# A minibinder against a DUF985 domain-containing protein

The starting design was a 63-residue minibinder that laid three strands, a central loop and a helix against a DUF985 domain-containing protein from Devosiaceae.

Target sequence: MPAQEPAVAARDGESGCWRRDYDPAHLAAHPDQQVTAMALAIVYRDRGDGLPYYAYGLEASLRDGWRGMAQSTCHPYGAVLRCSVDCDGGGVDVSRRGNGDVLVDLEAVGYIVLTGGCGAEEGEETFELTPGKDDRQFLLHAADAKLCRGLMPDW

Starting binder: DNKIVKKRIKLSNGKIVEVYYRKNKKGRASVKYIDDGYSSWMPLTSFEAIVKYHKLKYIFLDQ

The two are predicted to dock like this:
Amino acid sequence: MPAQEPAVAARDGESGCWRRDYDPAHLAAHPDQQVTAMALAIVYRDRGDGLPYYAYGLEASLRDGWRGMAQSTCHPYGAVLRCSVDCDGGGVDVSRRGNGDVLVDLEAVGYIVLTGGCGAEEGEETFELTPGKDDRQFLLHAADAKLCRGLMPDW
Amino acid sequence: DNKIVKKRIKLSNGKIVEVYYRKNKKGRASVKYIDDGYSSWMPLTSFEAIVKYHKLKYIFLDQ
Repeated sequence: MPAQEPAVAARDGESGCWRRDYDPAHLAAHPDQQVTAMALAIVYRDRGDGLPYYAYGLEASLRDGWRGMAQSTCHPYGAVLRCSVDCDGGGVDVSRRGNGDVLVDLEAVGYIVLTGGCGAEEGEETFELTPGKDDRQFLLHAADAKLCRGLMPDW
Repeated sequence: DNKIVKKRIKLSNGKIVEVYYRKNKKGRASVKYIDDGYSSWMPLTSFEAIVKYHKLKYIFLDQ
């Protein structure tokens, strides 16, 4: 896709941090939306081996106060960055929007596991976020990089 | 089952990439770059997609 730009430019060290905290009025008007907040960090890494890649971290908070995180990689997939979760944990598609916003799309992949990676079979605290009735897409706003601390090991 | 080992991967461009490698209980493999502090575990299929996107191929160099 020569005309479309990814959410983070394909140049070593390029990064982005995006957040959305839904206010109480929005949440009251959208009773089926389970996600109350989301944060996303993406960084492009070129280590000189001919195999540059995007690293990402995504954190979501739910109405019941639960918080979970996914960390892994993204790769270009058509017009989006497809960001995966290890161990069949699904993922999200991330696309650039205007004014530095990104759209996080859960519907194309269909689910994302927000927890400690391959620990899901242990009956540990895991959450599979699905589009459901009102969690299909999330428009996130550009944020200062420091607001994404903790979303990746070396952020 | 969840044992982490080091593996070397040879890319079709001649370069070597070192990874941590593990398999889960379902037999699916994951990798994590050794020399990269931003790297988290990824499914091997995601690594393969990255390799394919860059028009490369790879093999494991088992010792």

Every structure here was predicted, and every effect on binding was judged from the computed interface rather than measured.

Binder Leu11 and the helix residues Phe47, Ile50, Val51 and His54 gathered around Leu51 on a target loop. The binder's central loop, including Asp36 to Pro43, crossed the target's strands. Binder Arg22, Lys25 and Arg28 formed salt bridges with target Asp86, Glu122 and Asp88, respectively. Each variant was built on and compared with the template, meaning the best design up to that point.

## The helix and the loop leading into it

L11N+M42H+I50W changed three hydrophobic binder residues. Leu11 had rested on target Leu51, Met42 on target Thr73, and Ile50 on target Leu51 and Tyr53. Predicted binding was far weaker, and the binder could not be placed reliably. Added polarity or the bulk of tryptophan may have spoiled the fit, but their effects could not be separated.

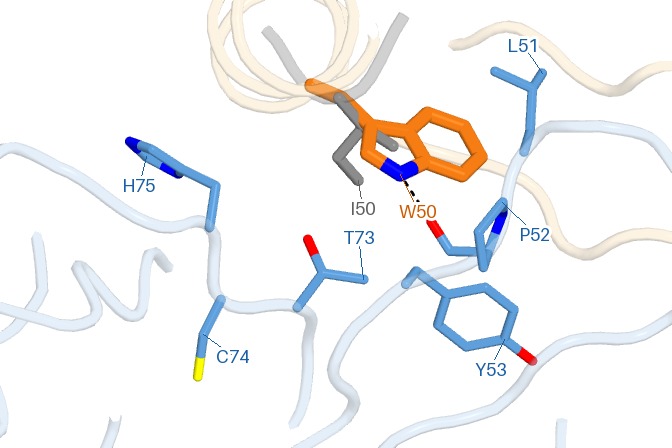
I50W is shown near target Leu51, Tyr53 and Thr73, with the old side chain gray, the new one orange and target residues blue. Each close-up shows one of several predicted models, with close polar atoms joined by dashes; only those that persist from model to model count as bonds in the text.

F47L replaced an aromatic ring that lay against target Leu51. The modelled interaction stayed about the same, and the template was kept. The new leucine only grazed Leu51, and the binder shifted. Its Arg28 and Ser40 gained hydrogen bonds, while Asn13 and Val17 left target Asp49 and Arg22 lost target Asp86. These gains and losses may have cancelled.

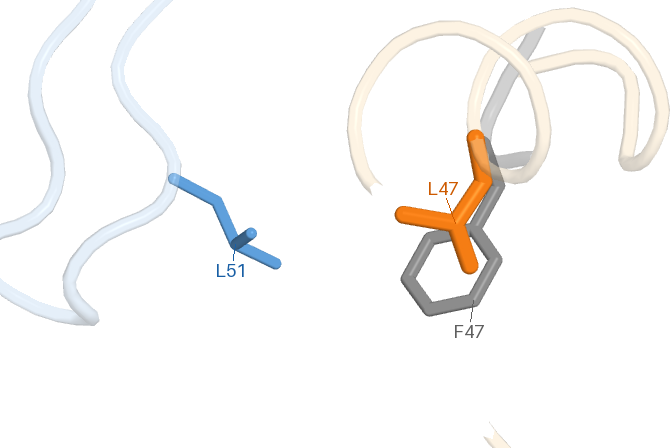
F47L is shown beside target Leu51, with the old binder overlaid on the new pose.

S39V altered a loop serine that only brushed target Tyr53 and Pro153. Predicted binding became weaker. Valine made similarly faint contact, with target Tyr53 and Trp155, so the contacts explained little. A beta-branched side chain may have suited the loop's shape less well.

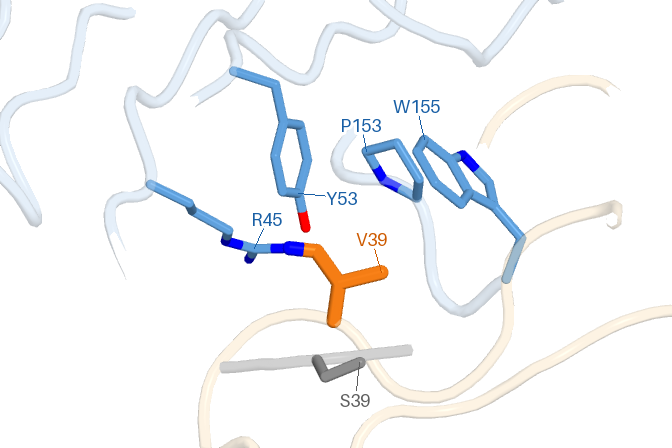
S39V appears near target Tyr53, Pro153 and Trp155, with the old binder overlaid on the new pose.

Y53H changed the binder's own Tyr53, a helix residue leaning on target Pro76. The modelled interaction got stronger, and this variant became the template. Histidine kept the proline contact, and elsewhere binder Lys26 gained a salt bridge to target Asp88. Aromatic rings often stack well on proline, and the smaller ring may have let the binder settle more comfortably.

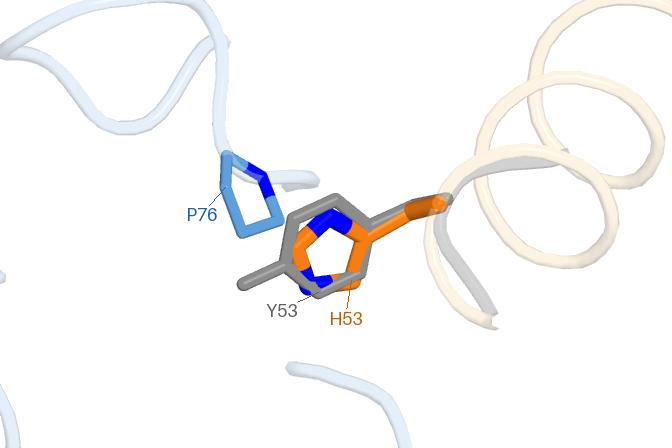
Y53H is shown beside target Pro76.

In V17L+H53K+H54M, binder Val17 had touched target Asp49 and His53 had touched target Pro76. His54 had lain against target Leu51 and Pro52, hydrogen bonding to the latter's backbone. The result was much weaker predicted binding. In a shifted pose, Leu17 made only glancing contact, Lys53 moved to target His75, and Met54 kept the packing without the hydrogen bond. Losing that bond or the ring on Pro76 could have loosened the helix, though no edit was isolated.

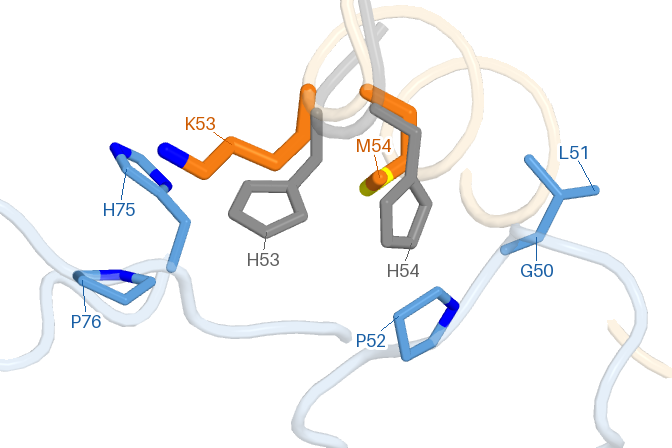
H54M and H53K appear with target Leu51, Pro52, His75 and Pro76, with the old binder overlaid on the new pose.

P43K replaced a proline seated on target Val85 and Asp86. The modelled interaction weakened. Despite the nearby acids, the lysine formed no salt bridge and only skimmed target Ser84, Val85 and Asp86, while binder Lys26 lost its bridge. Proline's compact, rigid ring probably served this spot better than a flexible positive charge.

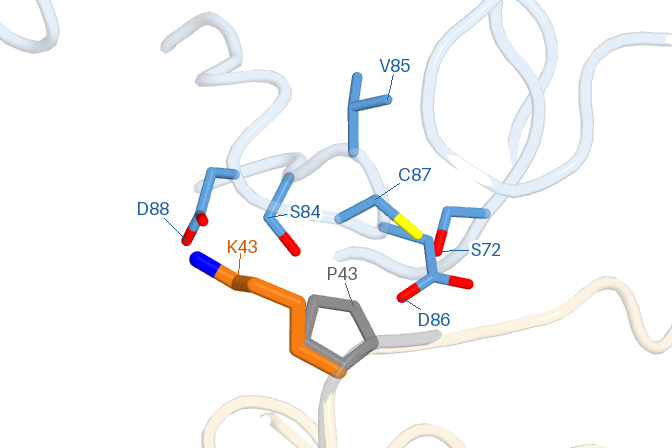
P43K is shown near target Ser84, Val85, Asp86 and Asp88.

H53F exchanged the binder histidine on target Pro76 for another ring. Predicted binding was weaker. Phenylalanine still met the proline, but the bridge from binder Lys26 to target Asp88 disappeared. Since both tyrosine and phenylalanine trailed histidine, this position seemed to prefer a small, polar ring.

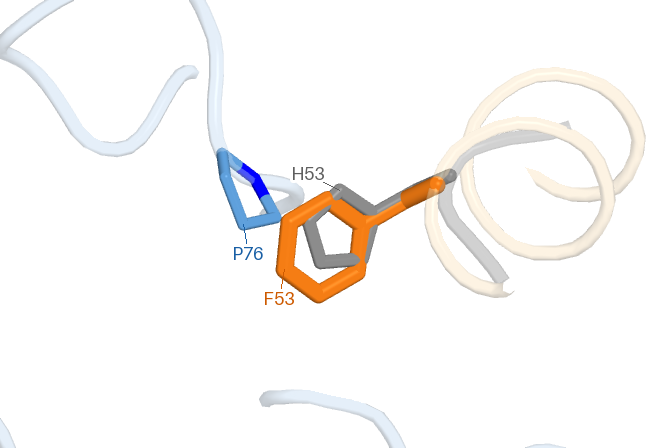
H53F is shown beside target Pro76.

## The cluster around target Leu51

V51F enlarged a binder helix residue that touched target Leu51. The modelled interaction got far weaker. Phenylalanine kept that contact, and binder Val17 and Tyr33 also reached Leu51, but His54 lost it and Asn13 lost its hydrogen bond to target Asp49. The larger ring probably rearranged an already full cluster, at a cost the new contacts did not repay.

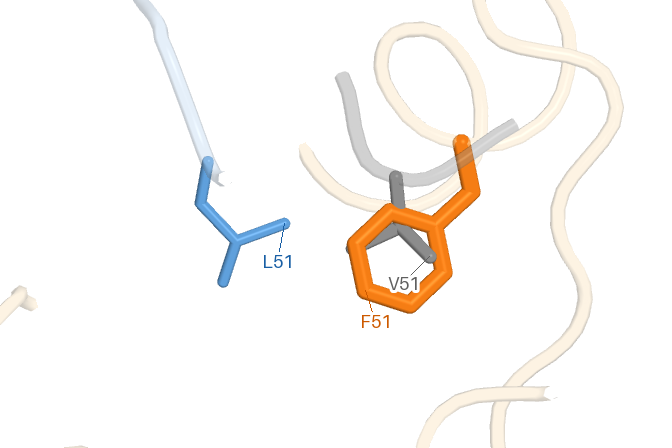
V51F is shown against target Leu51.

F47D put an acid in place of the binder phenylalanine beside target Leu51. Predicted binding weakened sharply, and no dependable pose emerged. Leucine had been tolerated here, so the likely requirement was hydrophobic character. Burying a carboxylate without a partner is costly because it must shed its water.

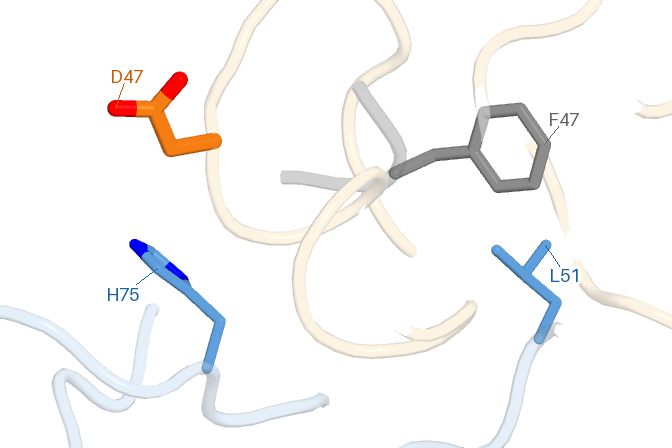
F47D appears near target Leu51 and His75, with the variant overlaid on the earlier design's pose.

N13K+I50V+H54Q replaced binder Asn13 and His54, which had hydrogen bonded to the target backbone at Asp49 and Pro52, and shortened Ile50, which in this template rested on target Tyr53. The modelled interaction was much weaker. The binder's placement was too uncertain to assign contacts. Disturbing backbone hydrogen bonds while trimming the packing may have removed too much support at once.

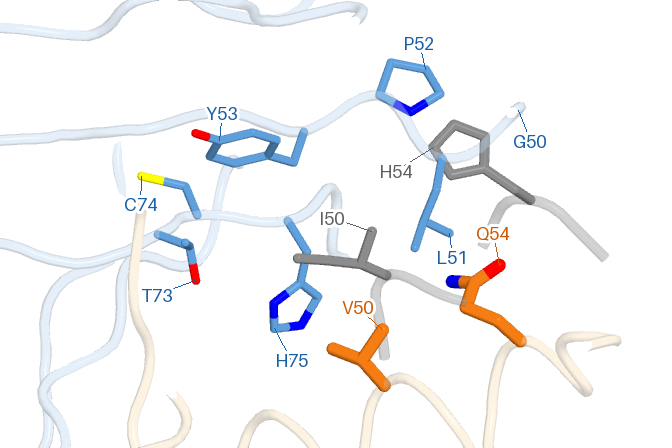
I50V and H54Q appear near target Leu51, Pro52 and Tyr53, with the variant overlaid on the earlier design's pose.

## The binder's strands and adjoining loops

N2Q lengthened a residue near the binder's amino terminus that had no lasting contact with the target. Predicted binding was essentially unchanged, so the edit was not kept. Glutamine found no steady partner either, as might be expected of a conservative edit outside the interface.

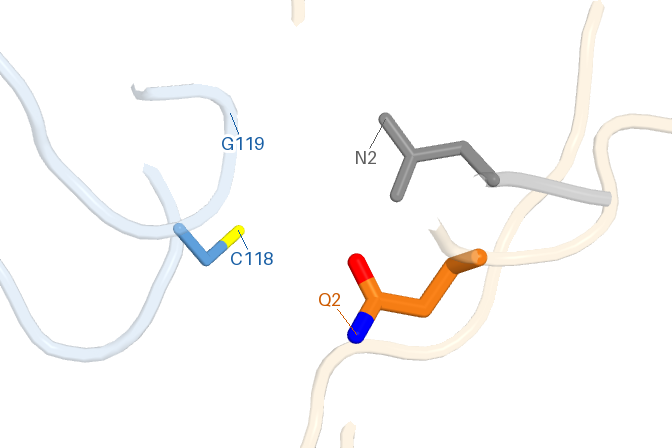
N2Q is shown with target Cys118 and Gly119.

Before R22I+N24R+Y33E, binder Arg22 had paired with target Asp86, Asn24 had touched target Cys87 and Cys118, and Tyr33 had lain on target Arg47 and Tyr53. This variant had far weaker predicted binding. None of the new residues held a contact, and the binder shifted, bringing its Met42 and Pro43 onto target Trp155. The combined loss of charge pairing and aromatic packing was a plausible cause.

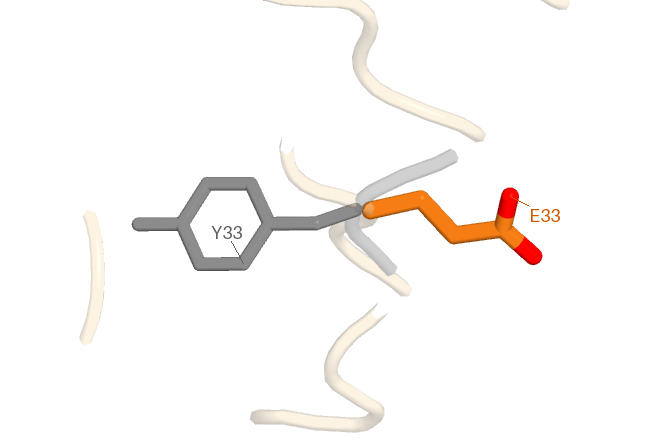
Y33E is shown with the old binder overlaid on the new pose and no target residue close enough to draw.

G37K+Y38N+V51F combined two loop edits with enlargement of the valine on target Leu51. Binder Gly37 had made a backbone hydrogen bond with target Asp154, and Tyr38 had covered target Val43, Arg45 and Asp154. The modelled interaction became much weaker. Lys37 leaned on Asp154, Asn38 no longer reached Val43 or Arg45, and Phe51 met target Leu51 and Pro52 amid rearranged contacts. V51F alone had been very damaging, so the loop edits could not be judged from this result.

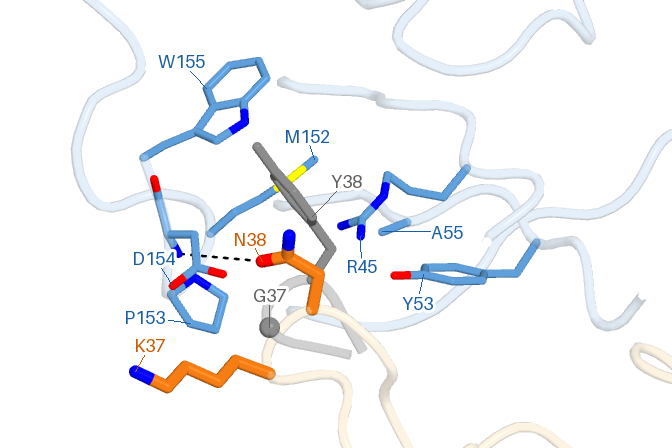
Y38N and G37K are shown near target Arg45, Tyr53 and Asp154.

R28K+G37K+S40L changed the arginine paired with target Asp88, the glycine bonded to target Asp154, and a serine touching target Gln71. Predicted binding was stronger, and all three edits entered the template. Lys28 kept the salt bridge, although Lys26 lost its own, and Lys37 traded the backbone bond for packing on Asp154. Leu40 spread across target Gln71, Ser72 and Pro153, while binder Tyr38 gained target Ala55 and Met152. Broader nonpolar packing by the loop was a likely reason, but no single edit could take the credit.

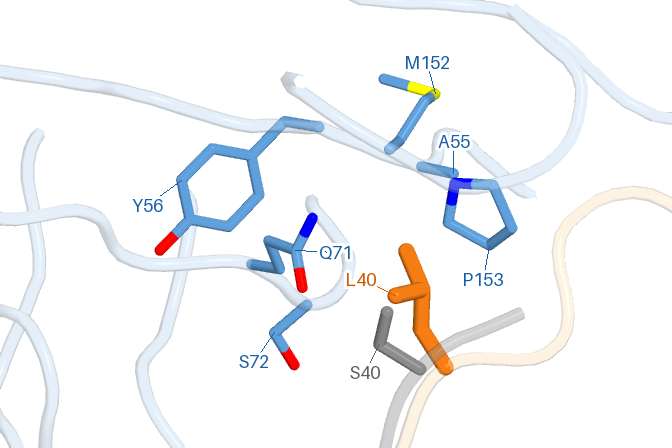
S40L is shown among target Ala55, Gln71, Ser72, Met152 and Pro153.

L11F+K15R+V17P altered binder Leu11, on target Leu51, along with Lys15 and Val17, both on target Asp49. The modelled interaction weakened greatly. Phe11 stayed on Leu51, Arg15 bonded to the backbone of target Gly50, and Pro17 touched Asp49 and Gly50. However, binder Asn13 lost its hydrogen bond, Asp36 lost its bridge to target Arg45, and Asp35 came close to the like charge of target Asp49. Proline may have distorted its strand, or phenylalanine may have crowded the target loop.

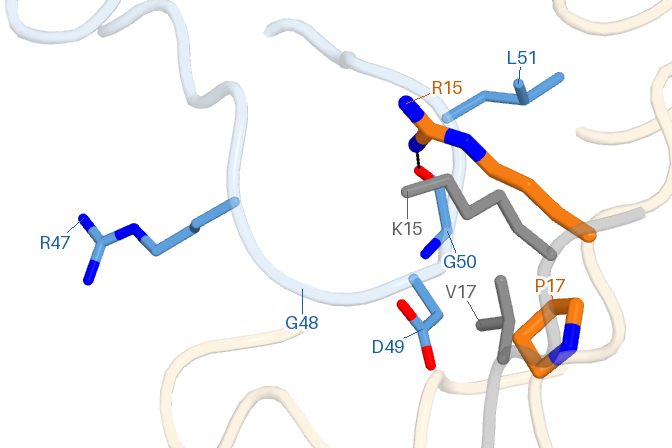
V17P and K15R are shown along the target loop from Arg47 to Leu51.

Y33K+M42I+A49S replaced the binder tyrosine on target Arg47 and Tyr53, the methionine on target Thr73, and the alanine on target His75. Much weaker predicted binding followed, with no trustworthy pose. Lysine beside Arg47 could have added repulsion to the loss of the ring, although the other edits may also have contributed.

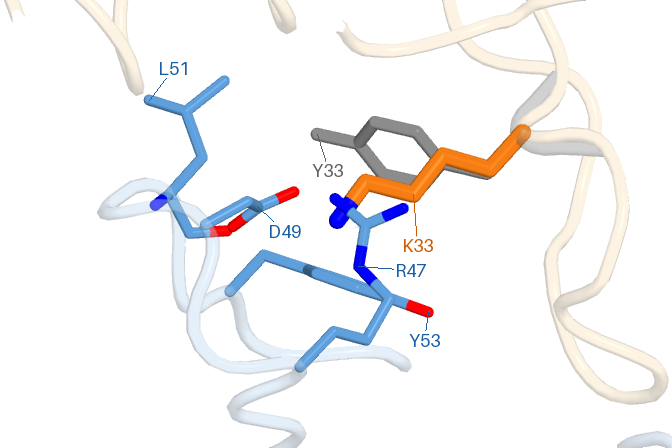
Y33K appears near target Arg47, Asp49, Leu51 and Tyr53, with the variant overlaid on the earlier design's pose.

## The interface as a whole

The best design carried R28K+G37K+S40L+Y53H. Its predicted binding was far stronger than that of the starting design, and its interface was modelled with confidence.

Final binder: DNKIVKKRIKLSNGKIVEVYYRKNKKGKASVKYIDDKYSLWMPLTSFEAIVKHHKLKYIFLDQ

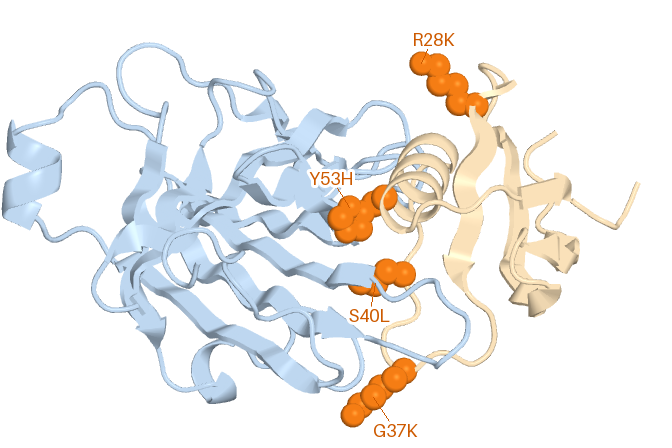
The final complex is shown with the target pale blue, the binder pale orange and the side chains that differ from the start as orange spheres.

The predictions favored a snug hydrophobic cluster around target Leu51, with phenylalanine or leucine at binder position 47 and a small valine at 51. A negative charge at 47 and a large ring at 51 were the clearest things to avoid. Histidine was preferred to larger rings at binder position 53, against target Pro76.

In the binder's central loop, the predictions favored serine over valine at 39 and proline over lysine at 43. They also favored leucine at 40 together with lysines at 28 and 37, a set that broadened packing while keeping a positive charge on target Asp88.

Other preferences were less certain because they came from combined edits. On the binder, these pointed to keeping hydrophobic Leu11, Val17, Met42 and Ile50, aromatic Tyr33 and Tyr38, positive Arg22 facing target Asp86, and Asn13 and His54 as hydrogen bond partners for the target backbone. Overall, the predictions favored extending the packing while leaving those contacts in place.